User: The target is a bacterial bifunctional deaminase-reductase C-terminal domain-containing protein from Bacilli.

Target sequence: MNKPYRVICHMGMSIDGRVAGAFLGSQQFGPYGKAYEETLQAYASDNWICGRVTFEEHITFGNKADLSAYPEEAIPGEDYLHPAAFSSYAIAVDPEGKLGWQTNVIGDEYPERKGDHIVAILSEAVSDRHLAHLREIGVSYLFAGESKPLSMKVALDKLHKHFGIETFMLLGGGFVNGAFASEGLVDEISLIIAPLVEGVSNSVSLFEYGNSLDQSIRQFRLDKFERIGPDGIRLTYLSNRDA

Starting minibinder: GKEKVVQAAADKLSPKEREEFRELMREEPDSREDIIDSLYYVYRVEGPKNAEKAIRNQIEEFKNQ

Predicted structure:
Amino acid sequence: MNKPYRVICHMGMSIDGRVAGAFLGSQQFGPYGKAYEETLQAYASDNWICGRVTFEEHITFGNKADLSAYPEEAIPGEDYLHPAAFSSYAIAVDPEGKLGWQTNVIGDEYPERKGDHIVAILSEAVSDRHLAHLREIGVSYLFAGESKPLSMKVALDKLHKHFGIETFMLLGGGFVNGAFASEGLVDEISLIIAPLVEGVSNSVSLFEYGNSLDQSIRQFRLDKFERIGPDGIRLTYLSNRDA
Amino acid sequence: GKEKVVQAAADKLSPKEREEFRELMREEPDSREDIIDSLYYVYRVEGPKNAEKAIRNQIEEFKNQ
């Protein structure tokens, strides 16, 4: 292992590997949603990563920043760090700068993470007006490439360097999970498998490489497994390099 | 906690749907915790609009029993 941090992917899923869909809202998923939350709390990590769609649906609710309020003005092509110190971070992979942040911390919409400082992972193609908006509200941002696809390794190295983060909870969705996995950056996979089949064609799976440049198969070693209730499973897999 | 979040999603439904959800919760006391846990998970993972949809699906399943 040649990096100073760990990436732990923690997901709930169906037997057929789906991480989104109507089955999540079924009564039968309830015990496994509970187990997911208990397991997440047991990791006790202060820092989490999600993709743009997750943040858009859960935190920003589809809001868009009013960029017309910002003059056309060159913003330095460098990372921006909020000057205050924080103890916990909500990290959004948002290569195109599509999230309409209204604050620089998580609020009441996610009570367990309230107060986490928001850090956006951007491409350099994001407009100067968007960068001005982020600076105005105090959202930190880090560039991880000129355009999509971003380098998740550059993002993690910068997050560690600037904020001292040593453990990242990668919480989905499947495409952001895939971006990290495709670069070989996932050290531990923590799964709650509900005894349900979704069965929908083209539903989002646990890891979606998408258009990632590296399409290598990534191998893991089973670490722990245990039954949840009568028919569910909790599994932990470790990267081969962590043995 | 979880109940407040689920109730906030239910409050976005029509008055008829809110009453149907209250009836579901009254008529299925043994399932109440599992219903709340699944709806809270959907809220956390897929957001409030998907939680509203999940409540509607739960109501429909109850009515079809």

Expert: The structures and binding effects here are model predictions, so experiments might show something different.

User: Say whether I35Y+Y40H+Y41S in the binder raises binding.

Expert: It doesn't; predicted binding falls sharply. In the starting design, our template, Ile35 rests on target Gln27, Tyr40 meets target Glu37 and Glu112, and Tyr41 nestles among target Leu24, Phe29, Gly33 and Tyr36. The variant has no reliable placement. Losing the Tyr41 ring is a plausible cause, though this round doesn't isolate it.

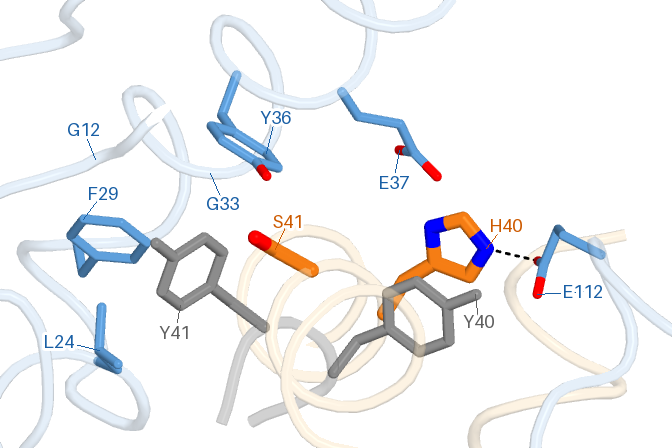
Y41S and Y40H near target Leu24, Phe29, Tyr36 and Glu112, with old side chains gray, new ones orange and target residues blue. Throughout, dashed lines are the polar contacts of just the one model drawn; the text follows the consensus of the predictions, so the two can differ.

User: What is your best estimate of whether E33R+D34P+L39E strengthens, weakens or preserves binding?

Expert: Weakens it greatly, by this estimate, leaving the bound arrangement uncertain. Binder Glu33 pairs with target Lys34, which arginine would repel. Proline may distort helix 3 where binder Asp34 meets target Pro31, while binder Leu39 has no steady target contact to lose.

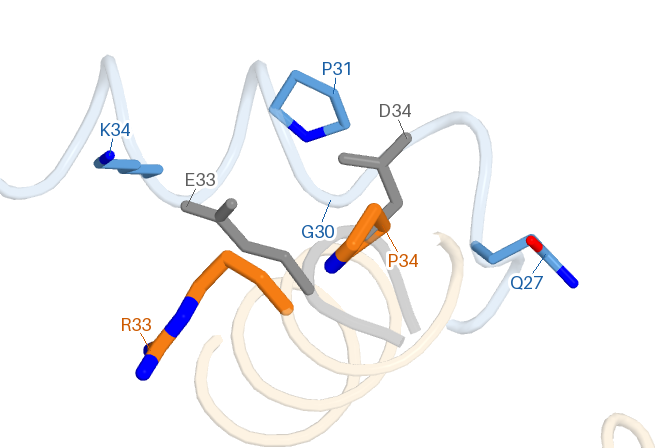
D34P and E33R beside target Gln27, Pro31 and Lys34.

User: Does E46N leave binding intact?

Expert: No, it impairs predicted binding. Binder Glu46 hydrogen-bonds to the backbone of target Gly21 and lies against target Leu24. The variant can't be placed confidently, but the shorter, neutral asparagine may be unable to keep that bond.

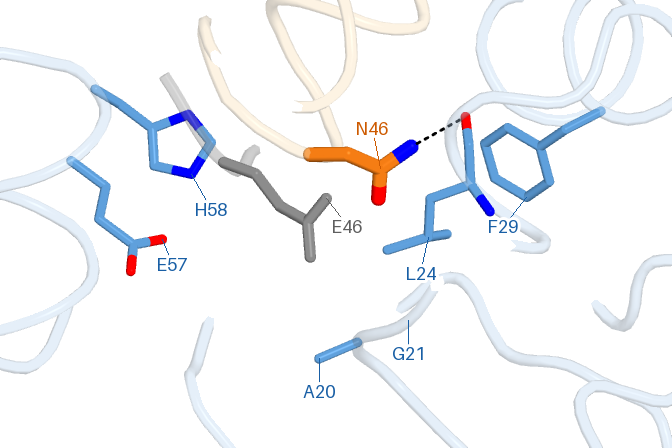
E46N near target Ala20, Gly21 and Leu24.

User: Good or bad for binding: D37E+Y43F+E46W?

Expert: Bad, as modelled, with no dependable pose. Phenylalanine lacks the hydroxyl that binder Tyr43 probably offers the target's Glu109 backbone, and tryptophan cannot mimic binder Glu46. D37E keeps its charge beside target Lys34, so it looks the mildest change.

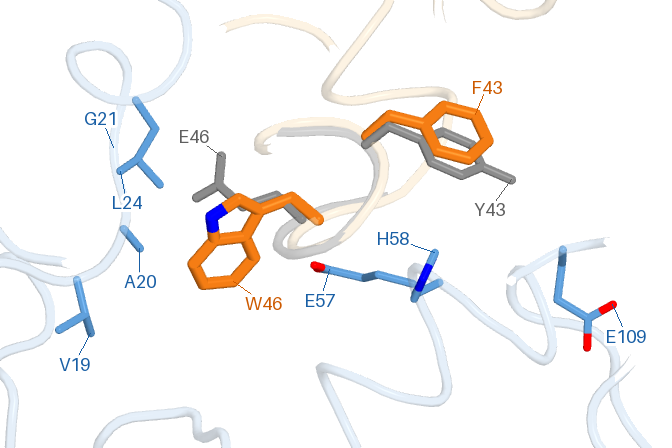
E46W and Y43F laid onto the template's pose, near target Gly21, His58 and Glu109.

User: Assess whether the I35H+S38M variant is likely to gain or lose affinity.

Expert: It is expected to lose a great deal. Binder Ser38 sits against target Gly25 and hydrogen-bonds to the target's Ser26 backbone. The new contacts are uncertain, but methionine lacks the hydroxyl and may not fit. Histidine beside target Gln27 could also contribute.

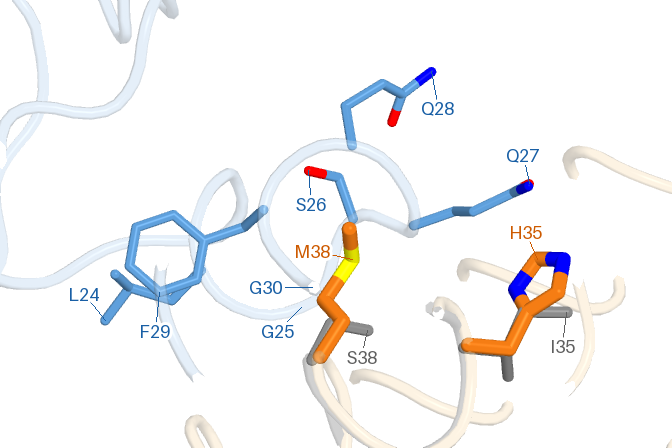
S38M and I35H laid onto the template's pose, near target Gly25, Ser26 and Gln27.

User: Is binding gained or reduced with A54I?

Expert: Greatly reduced, in the prediction. Binder Ala54, in helix 4, only grazes target Gly25, yet the variant finds no convincing pose. A branched side chain may crowd the target or the binder's own helices.

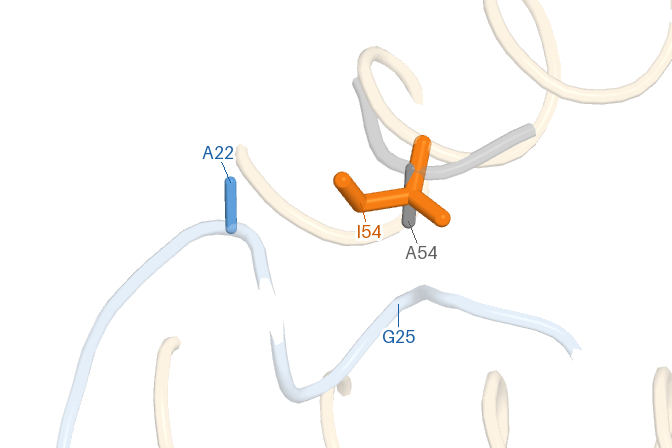
A54I beside target Ala22 and Gly25.

User: Say whether R44M+E46Y+Q58H raises binding.

Expert: It doesn't; computed binding drops steeply, and the placement becomes unreliable. Binder Arg44 forms a salt bridge with target Glu37 and hydrogen-bonds to target Tyr110, while binder Glu46 and Gln58 bond to the target backbone at Gly21 and Gly25. Replacing these polar anchors together probably costs too much.

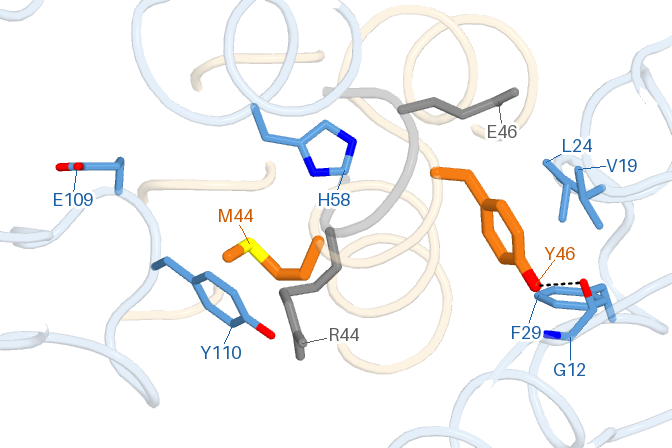
E46Y and R44M near target Leu24, His58 and Tyr110.

User: By your best estimate, does I35M strengthen, weaken or preserve binding?

Expert: Preserves it, by this estimate. Binder Met35 leans on target Gln27 as isoleucine does, suggesting that either nonpolar chain serves. Binder Ser38 also picks up contact with target Phe29, without evident benefit. The template stays.

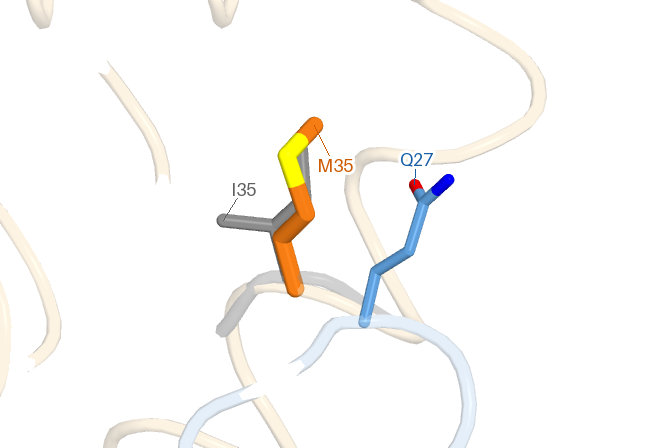
I35M beside target Gln27.

User: Does S38Y leave binding intact?

Expert: No, it severely impairs predicted binding, and no clear pose emerges. Binder Ser38 tucks against target Gly25 and Ser26, apparently leaving no room for a ring. That also fits the round containing S38M.

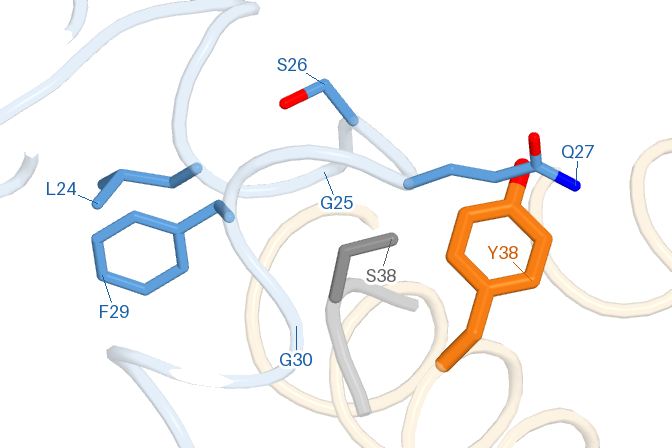
S38Y near target Gly25, Ser26 and Phe29.

User: Good or bad for binding: D37W?

Expert: Good, as modelled. Binder Trp37 keeps aspartate's contacts with target Gly30 and Lys34 and extends to target Glu37, which binder Tyr40 stops touching. The broad ring probably covers the surface left open by glycine and the nonpolar stems of the charged residues. This variant becomes the template.

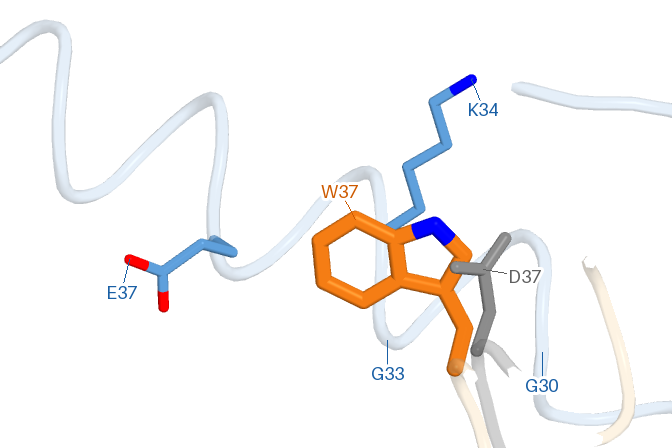
D37W beside target Gly30, Lys34 and Glu37.

User: Assess whether E46H is likely to gain or lose affinity.

Expert: A large loss is predicted. Binder His46 still touches target Ala20 and Leu24, but glutamate's hydrogen bond to the target's Gly21 backbone disappears. Together with E46N, this suggests that the carboxylate matters more than simply filling the space.

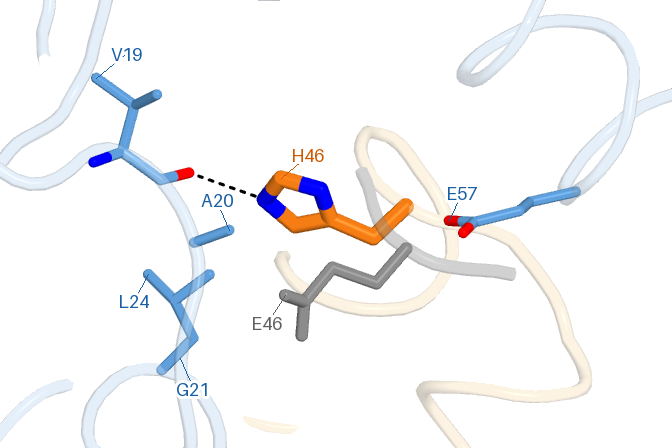
E46H near target Ala20, Gly21 and Leu24.

User: Is binding gained or reduced with V45T+N50Q+Q58N?

Expert: Gained, in the prediction, so all three join the template. Binder Asn58 keeps glutamine's hydrogen bond to the target's Gly25 backbone, and binder Ser38 now bonds there too. Binder positions 45 and 50 have little target contact before or after. The shorter asparagine might allow closer seating, but no change can be credited alone.

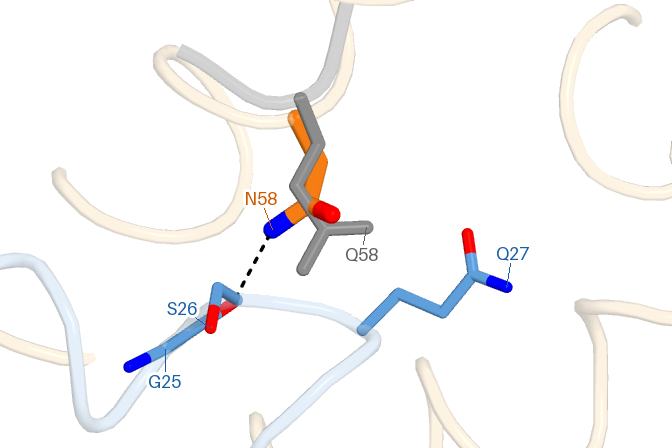
Q58N beside target Gly25, Ser26 and Gln27.

User: Say whether Y41V raises binding.

Expert: It doesn't; it lowers modelled binding drastically, leaving no trustworthy pose. In the template, Tyr41 fills the space among target Leu24, Phe29, Gly33 and Tyr36 and hydrogen-bonds to the target's Gly12 backbone. Valine, like serine earlier, is presumably too short for either job.

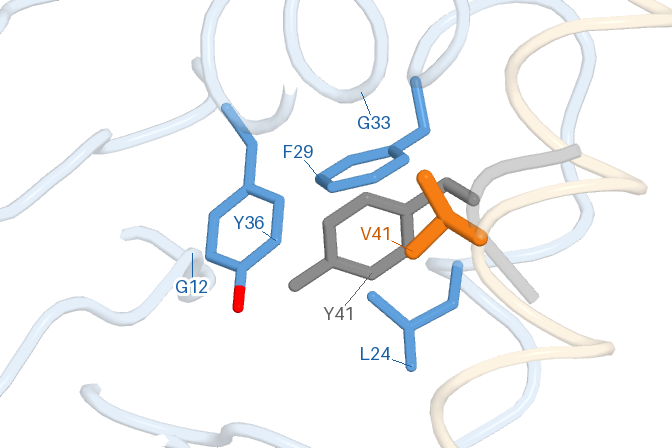
Y41V among target Gly12, Leu24, Phe29 and Tyr36.

User: Would you estimate that N57D strengthens, weakens or preserves binding?

Expert: Preserves it, according to the prediction. Binder Asn57 merely brushes target Ala22, and aspartate makes no lasting contact, so the position seems peripheral. The template keeps asparagine.

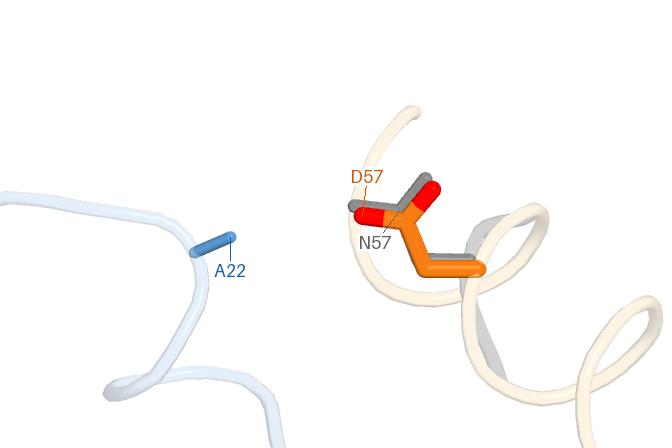
N57D near target Ala22.

User: Does D34T+G47L+A54N leave binding intact?

Expert: No, computed binding suffers badly, and the new contacts are unresolved. Binder Asp34 rests on target Gln27 and Pro31, the binder's loop residue Gly47 skims target Glu57 and His58, and binder Ala54 lies near target Gly25. Lost packing, loop strain or crowding could each be responsible.

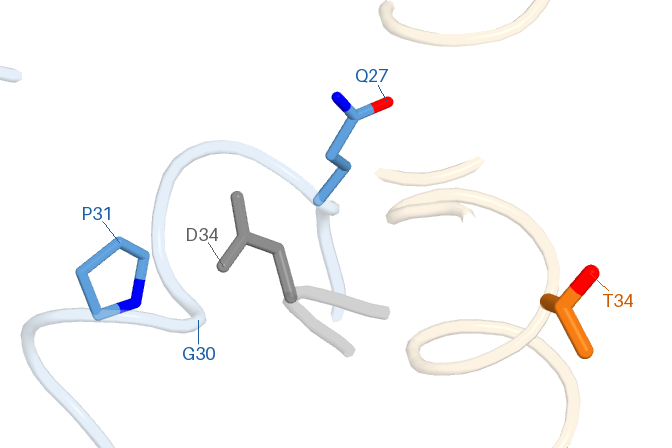
D34T laid onto the template's pose, near target Gln27, Gly30 and Pro31.

User: Good or bad for binding: S31A+K49R?

Expert: Very good, as predicted, and both enter the template. Binder Arg49 forms a salt bridge with target Glu57, which lysine hardly reaches. Binder Ala31 stays against target Gln27 without serine's hydrogen bond. Binder Tyr43 shifts its hydrogen bond from target Glu109 to Glu112, and binder Arg44 trades packing against target Tyr110 for a bond from its own backbone to target His58. The salt bridge is an appealing explanation, though neither change is tested alone.

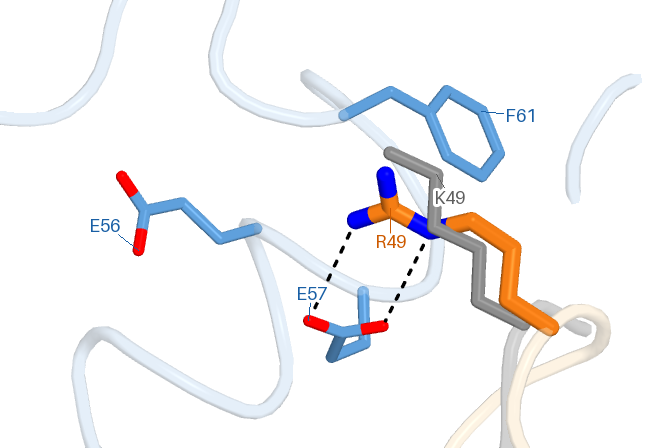
K49R near target Glu56, Glu57 and Phe61.

User: Assess whether L39V+Y43R+R44S is likely to gain or lose affinity.

Expert: It is expected to lose affinity. Binder positions 43 and 44 keep their backbone bonds to target His58, but Arg43 lacks tyrosine's packing against target His58, Tyr110 and Glu112. Binder Ser44 gives up the links to target Glu37 and Tyr110. These losses probably matter more than L39V, which scarcely meets the target.

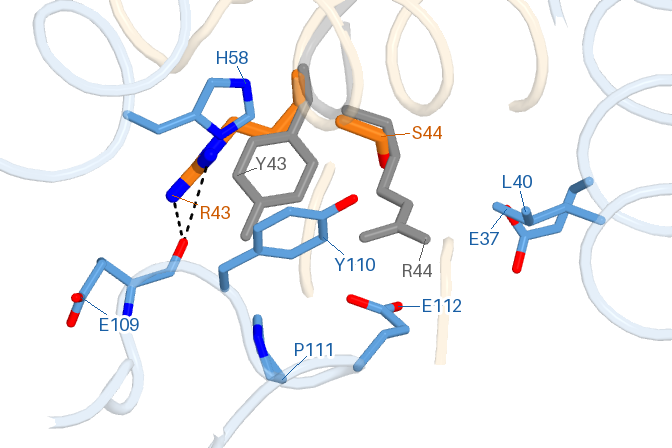
R44S and Y43R near target Glu37, His58, Tyr110 and Glu112.

User: Is binding gained or reduced with Y43S+T45L+A54Q?

Expert: Much reduced, as computed. Binder Leu45 gains contacts with target Tyr36 and Thr54, and binder Gln54 with target Gly21, Ala22 and Gly25. However, binder Ser43 loses nearly all of tyrosine's contacts. The missing ring may outweigh the additions, or the larger side chains may disturb the fit.

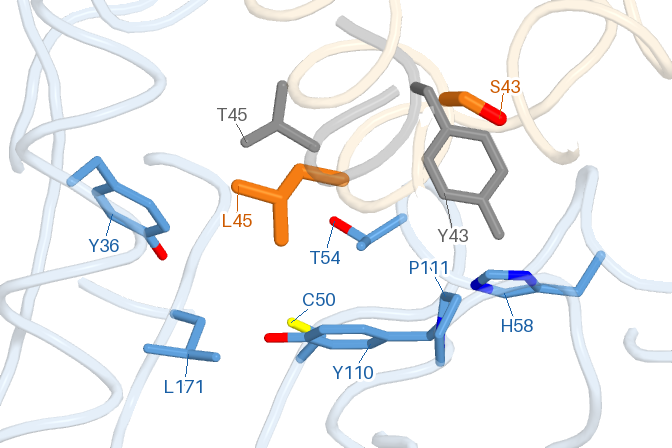
Y43S and T45L near target Tyr36, Thr54, His58 and Tyr110.

User: Which design comes out best overall?

Expert: The template carrying S31A+D37W+V45T+K49R+N50Q+Q58N, which has a confidently modelled interface and far better predicted binding than the start.

Final sequence: GKEKVVQAAADKLSPKEREEFRELMREEPDAREDIIWSLYYVYRTEGPRQAEKAIRNNIEEFKNQ

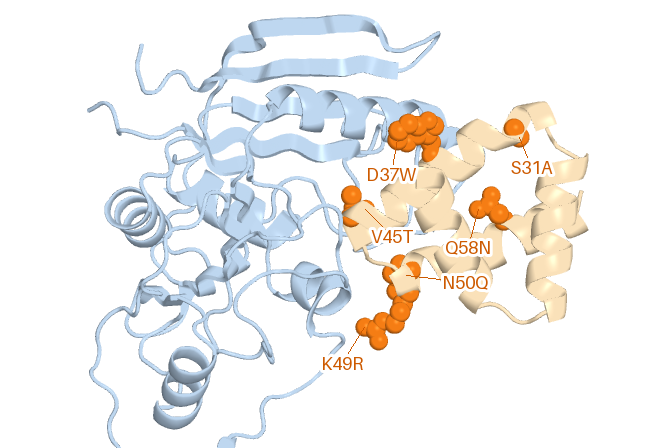
The whole final complex, with the target pale blue, the binder pale orange and side chains that differ from the start as orange spheres.

User: What does this target want from a binder?

Expert: The predictions favor an aromatic face on binder helix 3: Tyr41 in the target pocket around Leu24, Phe29 and Tyr36, Trp37 across target Gly30, Lys34 and Glu37, and Tyr43 against target His58, Tyr110 and Glu112. Around it, they favor binder Arg44 and Arg49 paired with target Glu37 and Glu57, and compact polar binder residues, Ser38 and Asn58, bonding to the target backbone near Gly25. Support for binder positions 43, 44, 49 and 58 comes only from combined changes.

They also favor keeping binder Glu46, since every variant replacing it fares worse, although it makes no steady contact in the final model. They disfavor bulk at binder positions 38 and 54, small replacements for the tyrosines at 41 and 43, and probably proline within helix 3. Binder positions 35 and 57 appear to tolerate conservative changes.